Nanobody variants against a DUF7716 domain-containing protein

The target was a DUF7716 domain-containing protein from Cystobacterineae: MSAEKFESLGQVLLAVDEDRTYGFALYMRDGPPWLESTECMFLERDVYSGDLPEAAANNGLRYILSGSHVFQVVNNARLQRPDVGVSGLVEALSFYFRNDAFILF

The starting nanobody, numbered sequentially like the target, was: QVQLQESGGGLVQAGGSLRLSCAASGSITSSNMAGWYRQAPGKQREFVAISWRDLTNYAGSVKGRFTISRDNAKNTVYLQMNSLEPEDTAVYYCNVLLGRSDYWGQGTQVTVSA

Folding the sequences together gives this model.
Amino acid sequence: MSAEKFESLGQVLLAVDEDRTYGFALYMRDGPPWLESTECMFLERDVYSGDLPEAAANNGLRYILSGSHVFQVVNNARLQRPDVGVSGLVEALSFYFRNDAFILF
Amino acid sequence: QVQLQESGGGLVQAGGSLRLSCAASGSITSSNMAGWYRQAPGKQREFVAISWRDLTNYAGSVKGRFTISRDNAKNTVYLQMNSLEPEDTAVYYCNVLLGRSDYWGQGTQVTVSA
Repeated sequence: MSAEKFESLGQVLLAVDEDRTYGFALYMRDGPPWLESTECMFLERDVYSGDLPEAAANNGLRYILSGSHVFQVVNNARLQRPDVGVSGLVEALSFYFRNDAFILF
Repeated sequence: QVQLQESGGGLVQAGGSLRLSCAASGSITSSNMAGWYRQAPGKQREFVAISWRDLTNYAGSVKGRFTISRDNAKNTVYLQMNSLEPEDTAVYYCNVLLGRSDYWGQGTQVTVSA
């Protein structure tokens, strides 16, 4: 998975793990609604400055959530439903972004 | 800001038990995800346990031996560690997610001798 190429949101959610959370963040063009196919970038960033990575700035993307937030959302969804599918993960992420709270399945 | 303070670490013989505590300086509820992570020397931090509402999950290596619990009235998260093995030696960190605020403690050392 390249840190500087567009990926689908579904690919990012399936691949996120605790090793790739620190210092990473999710960037998209817009907030929800999202689909599995929604384009995004999952990039390293300067946690202290909050500056957009060059790839995000060059592609008109904005910060959505930290890698840690994305990991926690995915982990929570799987805690509730071990077999949750990608569409459920997208729904959980959208809910968390809107509500600052975990979805209840 | 919430501060987390771990305690209860120390030196213990293999087969022994320890109970870790994580005191939060602010209110936490069952709807806030809480967890324990650990980091051994030269290794990346790894998941140990999480608790959310009435659900818990554990890393495979500790399942059946470790139990996460919480006392939200005391703003405290616990990790009961039984049947400790030398490979459990690590610094243990408490984590609590309050909304979008992700809090970590400074860690407590657990050392398990053969």

All structures and binding effects described here were predicted by computation, not measured.

The first mutant was G99S in CDR3, where the glycine backbone hydrogen-bonded to target Y96. The modelled interaction got weaker, and the starting design remained the current lead. No reliable binding pose emerged, perhaps because the loop needed glycine's flexibility or had no room for a side chain.

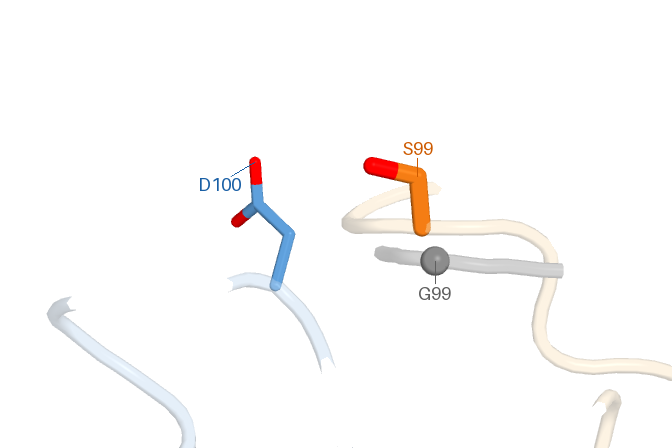
G99S near target D100, with the old side chain in gray, the new one in orange and target residues in blue. These views use one predicted model apiece and draw its polar contacts as dashes; only those that persist from model to model count as bonds in the text.

M33H/L55Y/R100Y changed all three CDRs. M33 had rested against target Q72, N76 and F102, and L55 against target L79 and Q80. R100 had lain along target L65, Y96, F97 and D100, with hydrogen bonds to H69 and the F97 backbone and a salt bridge to D100. The calculation strongly disfavored this mutant. Its placement was uncertain, and losing the salt bridge was only one possible cause.

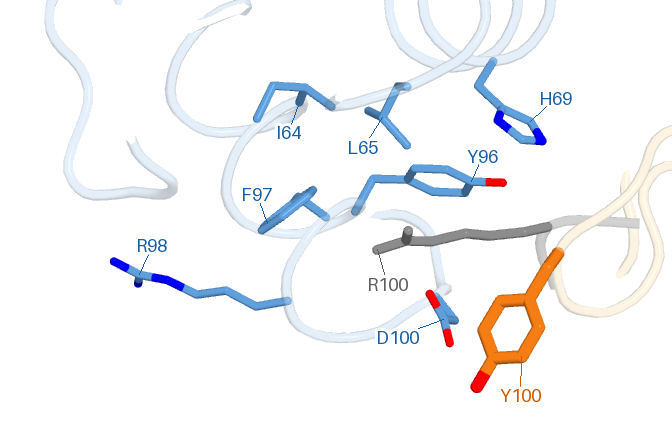
R100Y, overlaid on the earlier design's pose, near target H69, Y96, F97 and D100.

R100K alone put a different positive side chain at the salt bridge to target D100. Predicted affinity decreased sharply, and the model found no convincing pose. Charge by itself was apparently insufficient in this background, where arginine's broader, flatter tip may have mattered.

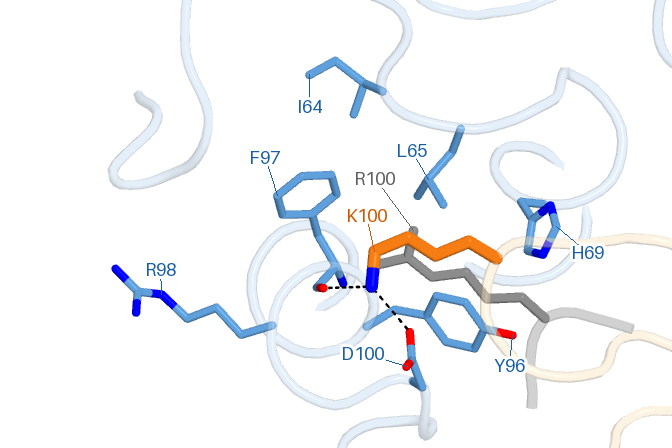
R100K beside target L65, H69, F97 and D100.

M33E/L97P/R100K combined that lysine with changes at M33, next to target Q72, N76 and F102, and at L97 in CDR3, which touched target Q72, Y96 and F102. By the model, this mutant was far less likely to bind. Its pose was unresolved, and since R100K had been damaging alone, the other changes could not be judged.

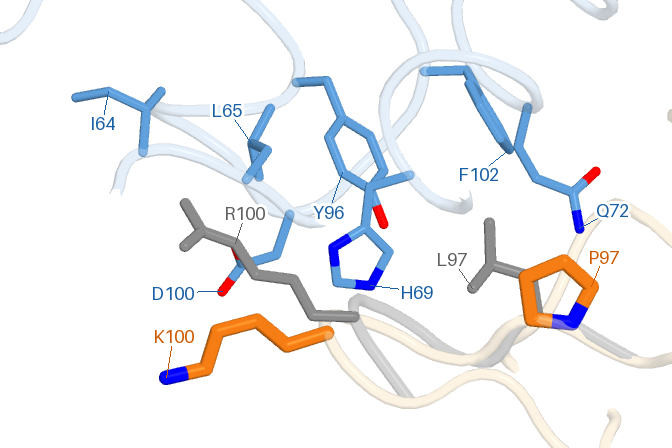
R100K and L97P, overlaid on the earlier design's pose, near target Q72, Y96, D100 and F102.

R53Y/T56V/R100S altered two CDR2 residues that only grazed target L104 and L79, respectively, along with the arginine paired with target D100. It was computed to be highly unfavorable and could not be placed reliably. Serine's lack of reach and charge was the likeliest cause, though it was not tested alone.

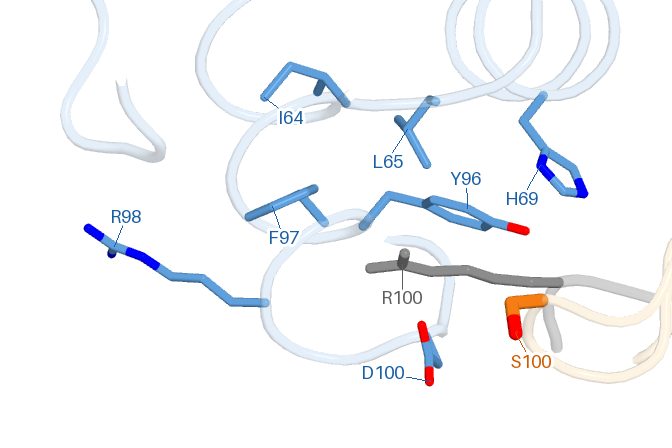
R100S near target L65, Y96, F97 and D100.

I50L/R100K/D102E came next. I50 in CDR2 had touched target L79, R100 had bridged to target D100, and D102 in CDR3 had hydrogen-bonded to target S68. Predicted affinity increased, and this mutant became the current lead. L50 sat against target F71, Q72 and N75. K100 kept the salt bridge and the hydrogen bond to the target F97 backbone, while E102 gained a salt bridge to target R45 and hydrogen-bonded to S66 as well as S68. Framework Y37 also reached target T21 and Q72, although L97 lost target Y96 and F102. Glutamate's extra length plausibly helped, but no change could be credited individually. Lysine, costly alone, was evidently acceptable in this company.

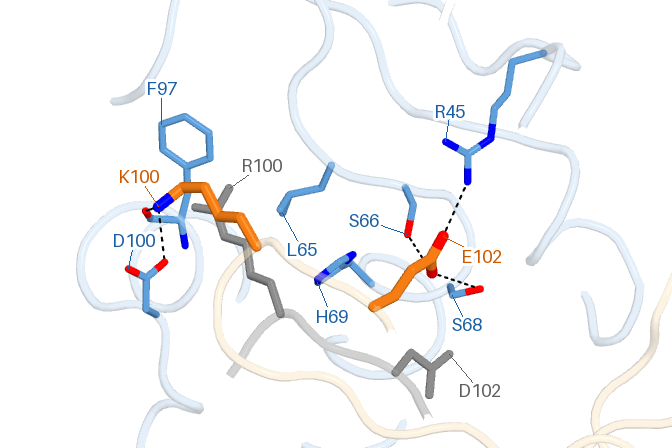
R100K and D102E with target R45, S66, S68, F97 and D100.

On the new lead, M33L/L97Y replaced the methionine against target Q72, N76 and F102 and the leucine now against target H69 and Q72. The modelled interaction got much weaker, with no trustworthy pose. A branched residue at 33 or a bulky ring at 97 might have fitted poorly against the target helix.

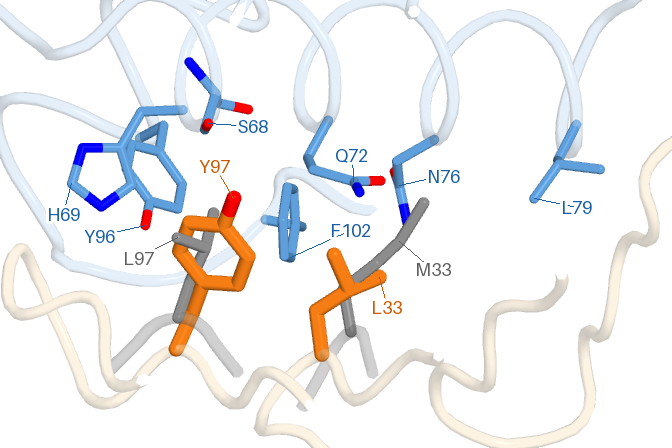
L97Y and M33L near target H69, Q72, N76 and F102.

In L50F/A59D/K100Y, the old residues were L50 against target F71, Q72 and N75, A59 just brushing target E18, and K100 paired with target D100. Predicted affinity fell steeply. Without a dependable pose, crowding at 50, repulsion between D59 and target E18, and the missing salt bridge all remained possible explanations.

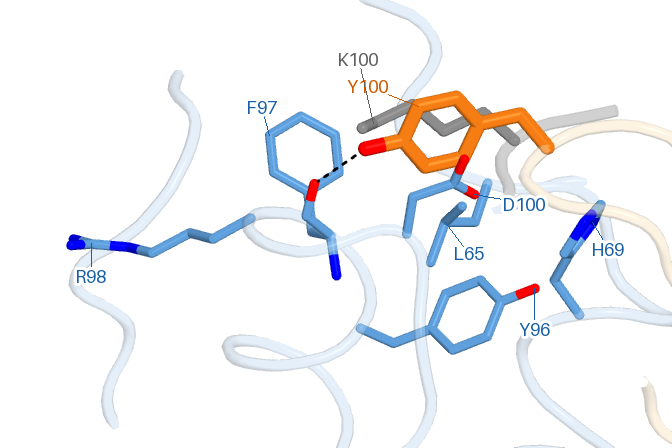
K100Y near target L65, Y96, F97 and D100.

G99S was then tried in the current lead, where the glycine backbone hydrogen-bonded to both target H69 and Y96. It was strongly disfavored by the calculation and again gave no settled pose. Serine can make the same backbone bonds in principle, so loop shape or space seemed the likelier problem.

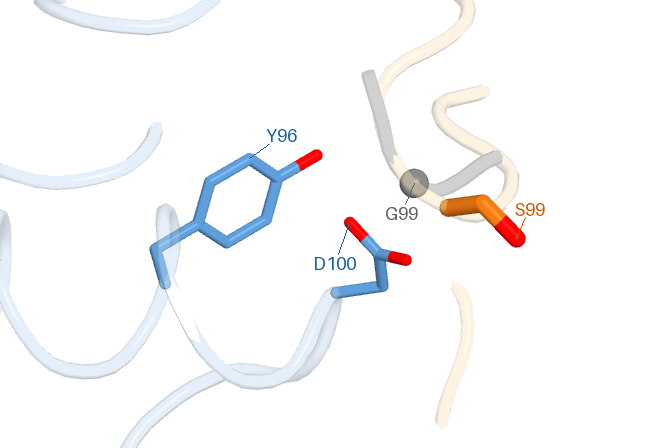
G99S beside target Y96 and D100.

M33Q/N57K/L97P changed M33, against target Q72, N76 and F102; N57 in CDR2, which hydrogen-bonded to target N75 and touched L79; and L97, against target H69 and Q72. The model rated it much less likely to bind and could not position it with confidence. Proline may have distorted CDR3, but the three effects were inseparable.

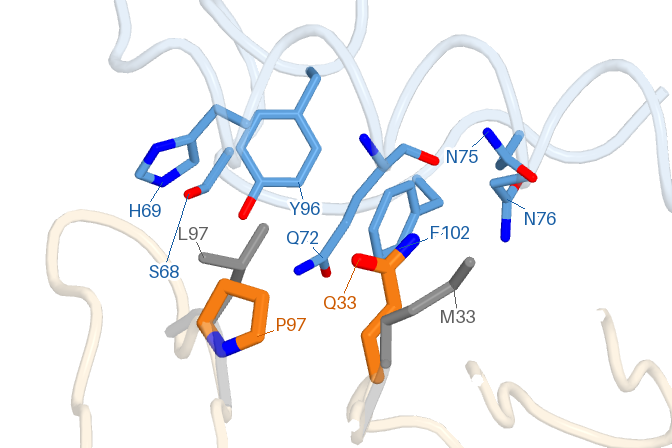
M33Q and L97P, overlaid on the earlier design's pose, near target H69, Q72, N76 and F102.

L98M/G99P/K100R rewrote the middle of CDR3. L98 had only skimmed target Y96, G99 had bonded to target H69 and Y96, and K100 had engaged target F97 and D100. The combination was computed to be very unfavorable. The M98 backbone bonded to target H69, but P99 merely touched target D100, and R100 kept the salt bridge without the F97 contacts. Framework contacts with target D19, T21 and E44 also went. Proline, which has no backbone NH, was a likely contributor.

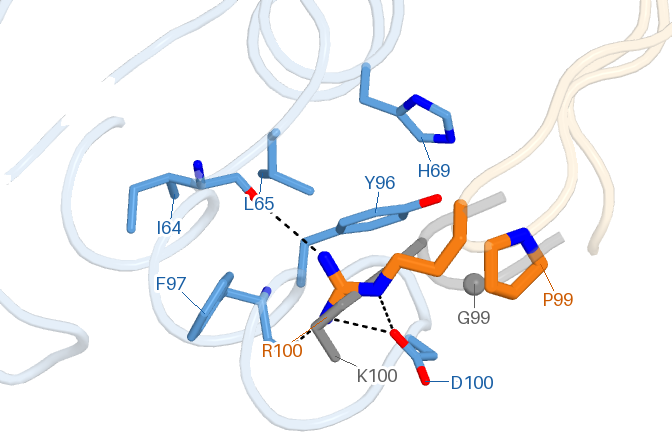
K100R and G99P with target H69, Y96, F97 and D100.

N95G removed a side chain at the base of CDR3 that hydrogen-bonded to target Q72. Predicted affinity decreased. Glycine made no lasting contact with the target, suggesting that the asparagine had contributed through that bond or by steadying the loop.

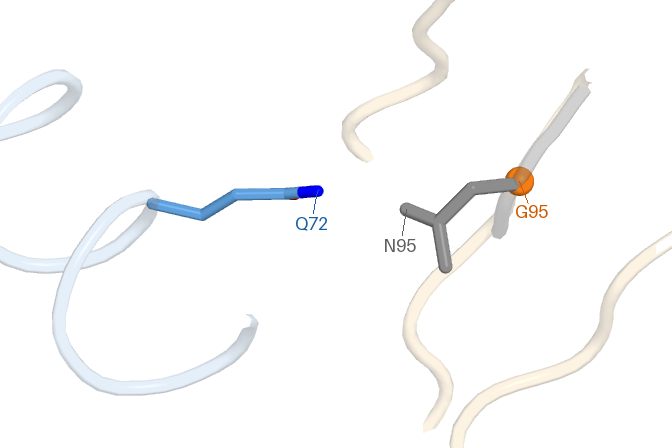
N95G next to target Q72.

L50D/K100Y exchanged the leucine against target F71, Q72 and N75 and the lysine bridging to target D100. The modelled interaction weakened greatly, leaving no credible pose. A charge beside the target's F71 ring and the loss of the salt bridge could each have been costly.

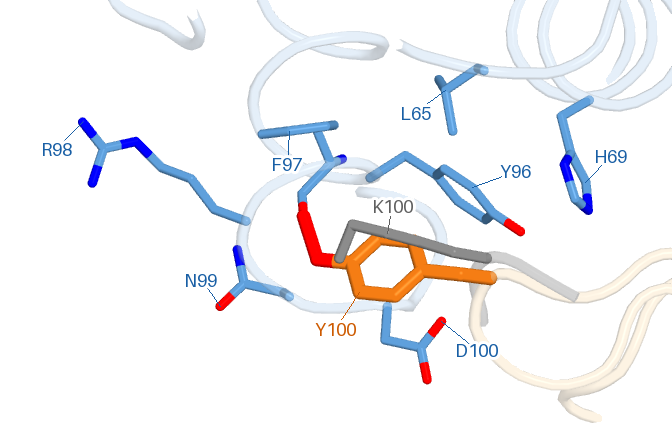
K100Y near target H69, F97, N99 and D100.

M33Y replaced the CDR1 methionine that touched target Q72, N76 and F102. The calculation favored it, and it became the current lead. Y33 stayed against target Q72 and F102 and added a hydrogen bond to Q72. L50 shifted from target Q72 and N75 toward L79, which L55 no longer touched. A ring with a polar tip probably suited this partly aromatic, partly polar patch.

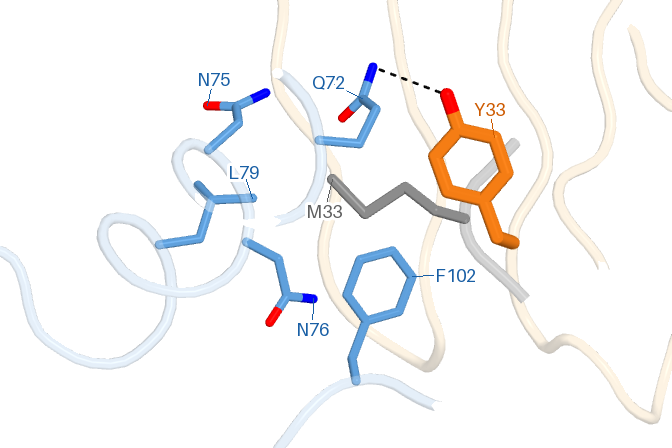
M33Y with target Q72, N76 and F102.

Y33M/W52Y restored the methionine, giving up tyrosine's contacts with target Q72 and F102, and changed W52 in CDR2, which lay against target N76, Q80, F102 and L104. The modelled interaction got stronger, making this the current lead. Y52 rested on target F102 and hydrogen-bonded to its backbone, and M33 touched target Q72, Y96 and F102. The K100 backbone gained a bond to target Y63, while some framework contacts were lost. This mutant differed from the earlier I50L/R100K/D102E lead only by W52Y, so that change was beneficial in the methionine background, plausibly through its new hydrogen bond.

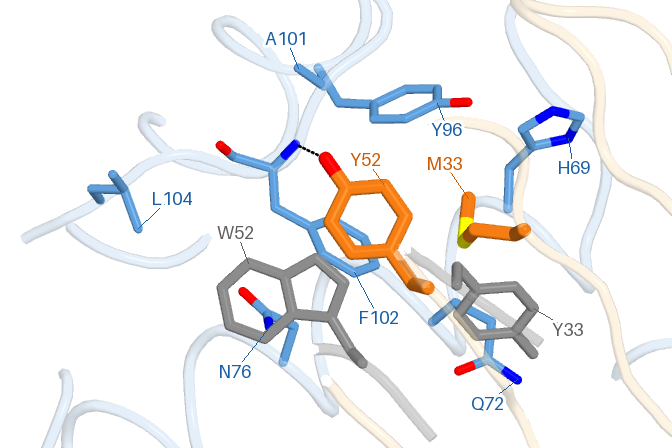
W52Y and Y33M with target Q72, N76, Y96 and F102.

G99P alone replaced the glycine whose backbone bonded to target H69 and Y96. Predicted affinity dropped markedly. P99 touched target D100 instead, and although the L98 backbone picked up target H69, K100 lost target Y63 and L65. Together with the serine results, this suggested that the loop depended on glycine's small size or backbone freedom.

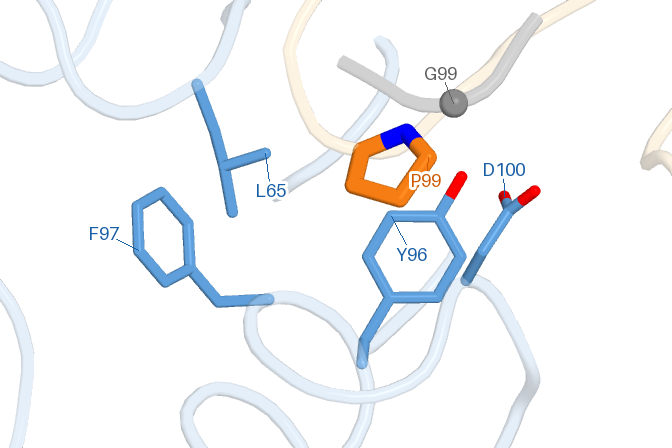
G99P near target L65, Y96, F97 and D100.

The best design overall carried I50L/W52Y/R100K/D102E. It had a confidently modelled interface and was predicted to bind far better than the starting nanobody: QVQLQESGGGLVQAGGSLRLSCAASGSITSSNMAGWYRQAPGKQREFVALSYRDLTNYAGSVKGRFTISRDNAKNTVYLQMNSLEPEDTAVYYCNVLLGKSEYWGQGTQVTVSA

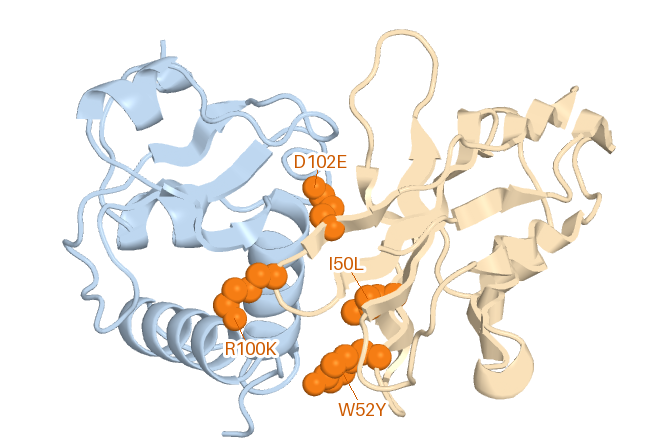
The final complex, with the target in pale blue, the binder in pale orange and side chains that differ from the start as orange spheres.

For this target, the predictions favored a CDR3 with glycine at 99, bonding to target H69 and Y96, and a long positive side chain at 100, reaching target F97 and D100. Lysine served there in a design that also had leucine at 50 and glutamate at 102, the latter reaching target R45, S66 and S68. Around target Q72 and F102, they favored tyrosine at 52 and methionine at 33. Tyrosine at 33 helped alongside W52 but was not tested with Y52. Asparagine was preferred to glycine at 95, and binder L97 stayed against target S68 and H69. Binder framework residues Y37, R45, E46, F47 and W104 also contributed contacts, chiefly with the target loop from E18 to Y22.

The predictions argued against serine or proline at binder position 99, and against R100K on its own in the starting design. Uncharged residues at 100, proline or tyrosine at 97, and phenylalanine or aspartate at 50 appeared only in strongly disfavored combinations, so they were suspect without being individually ruled out.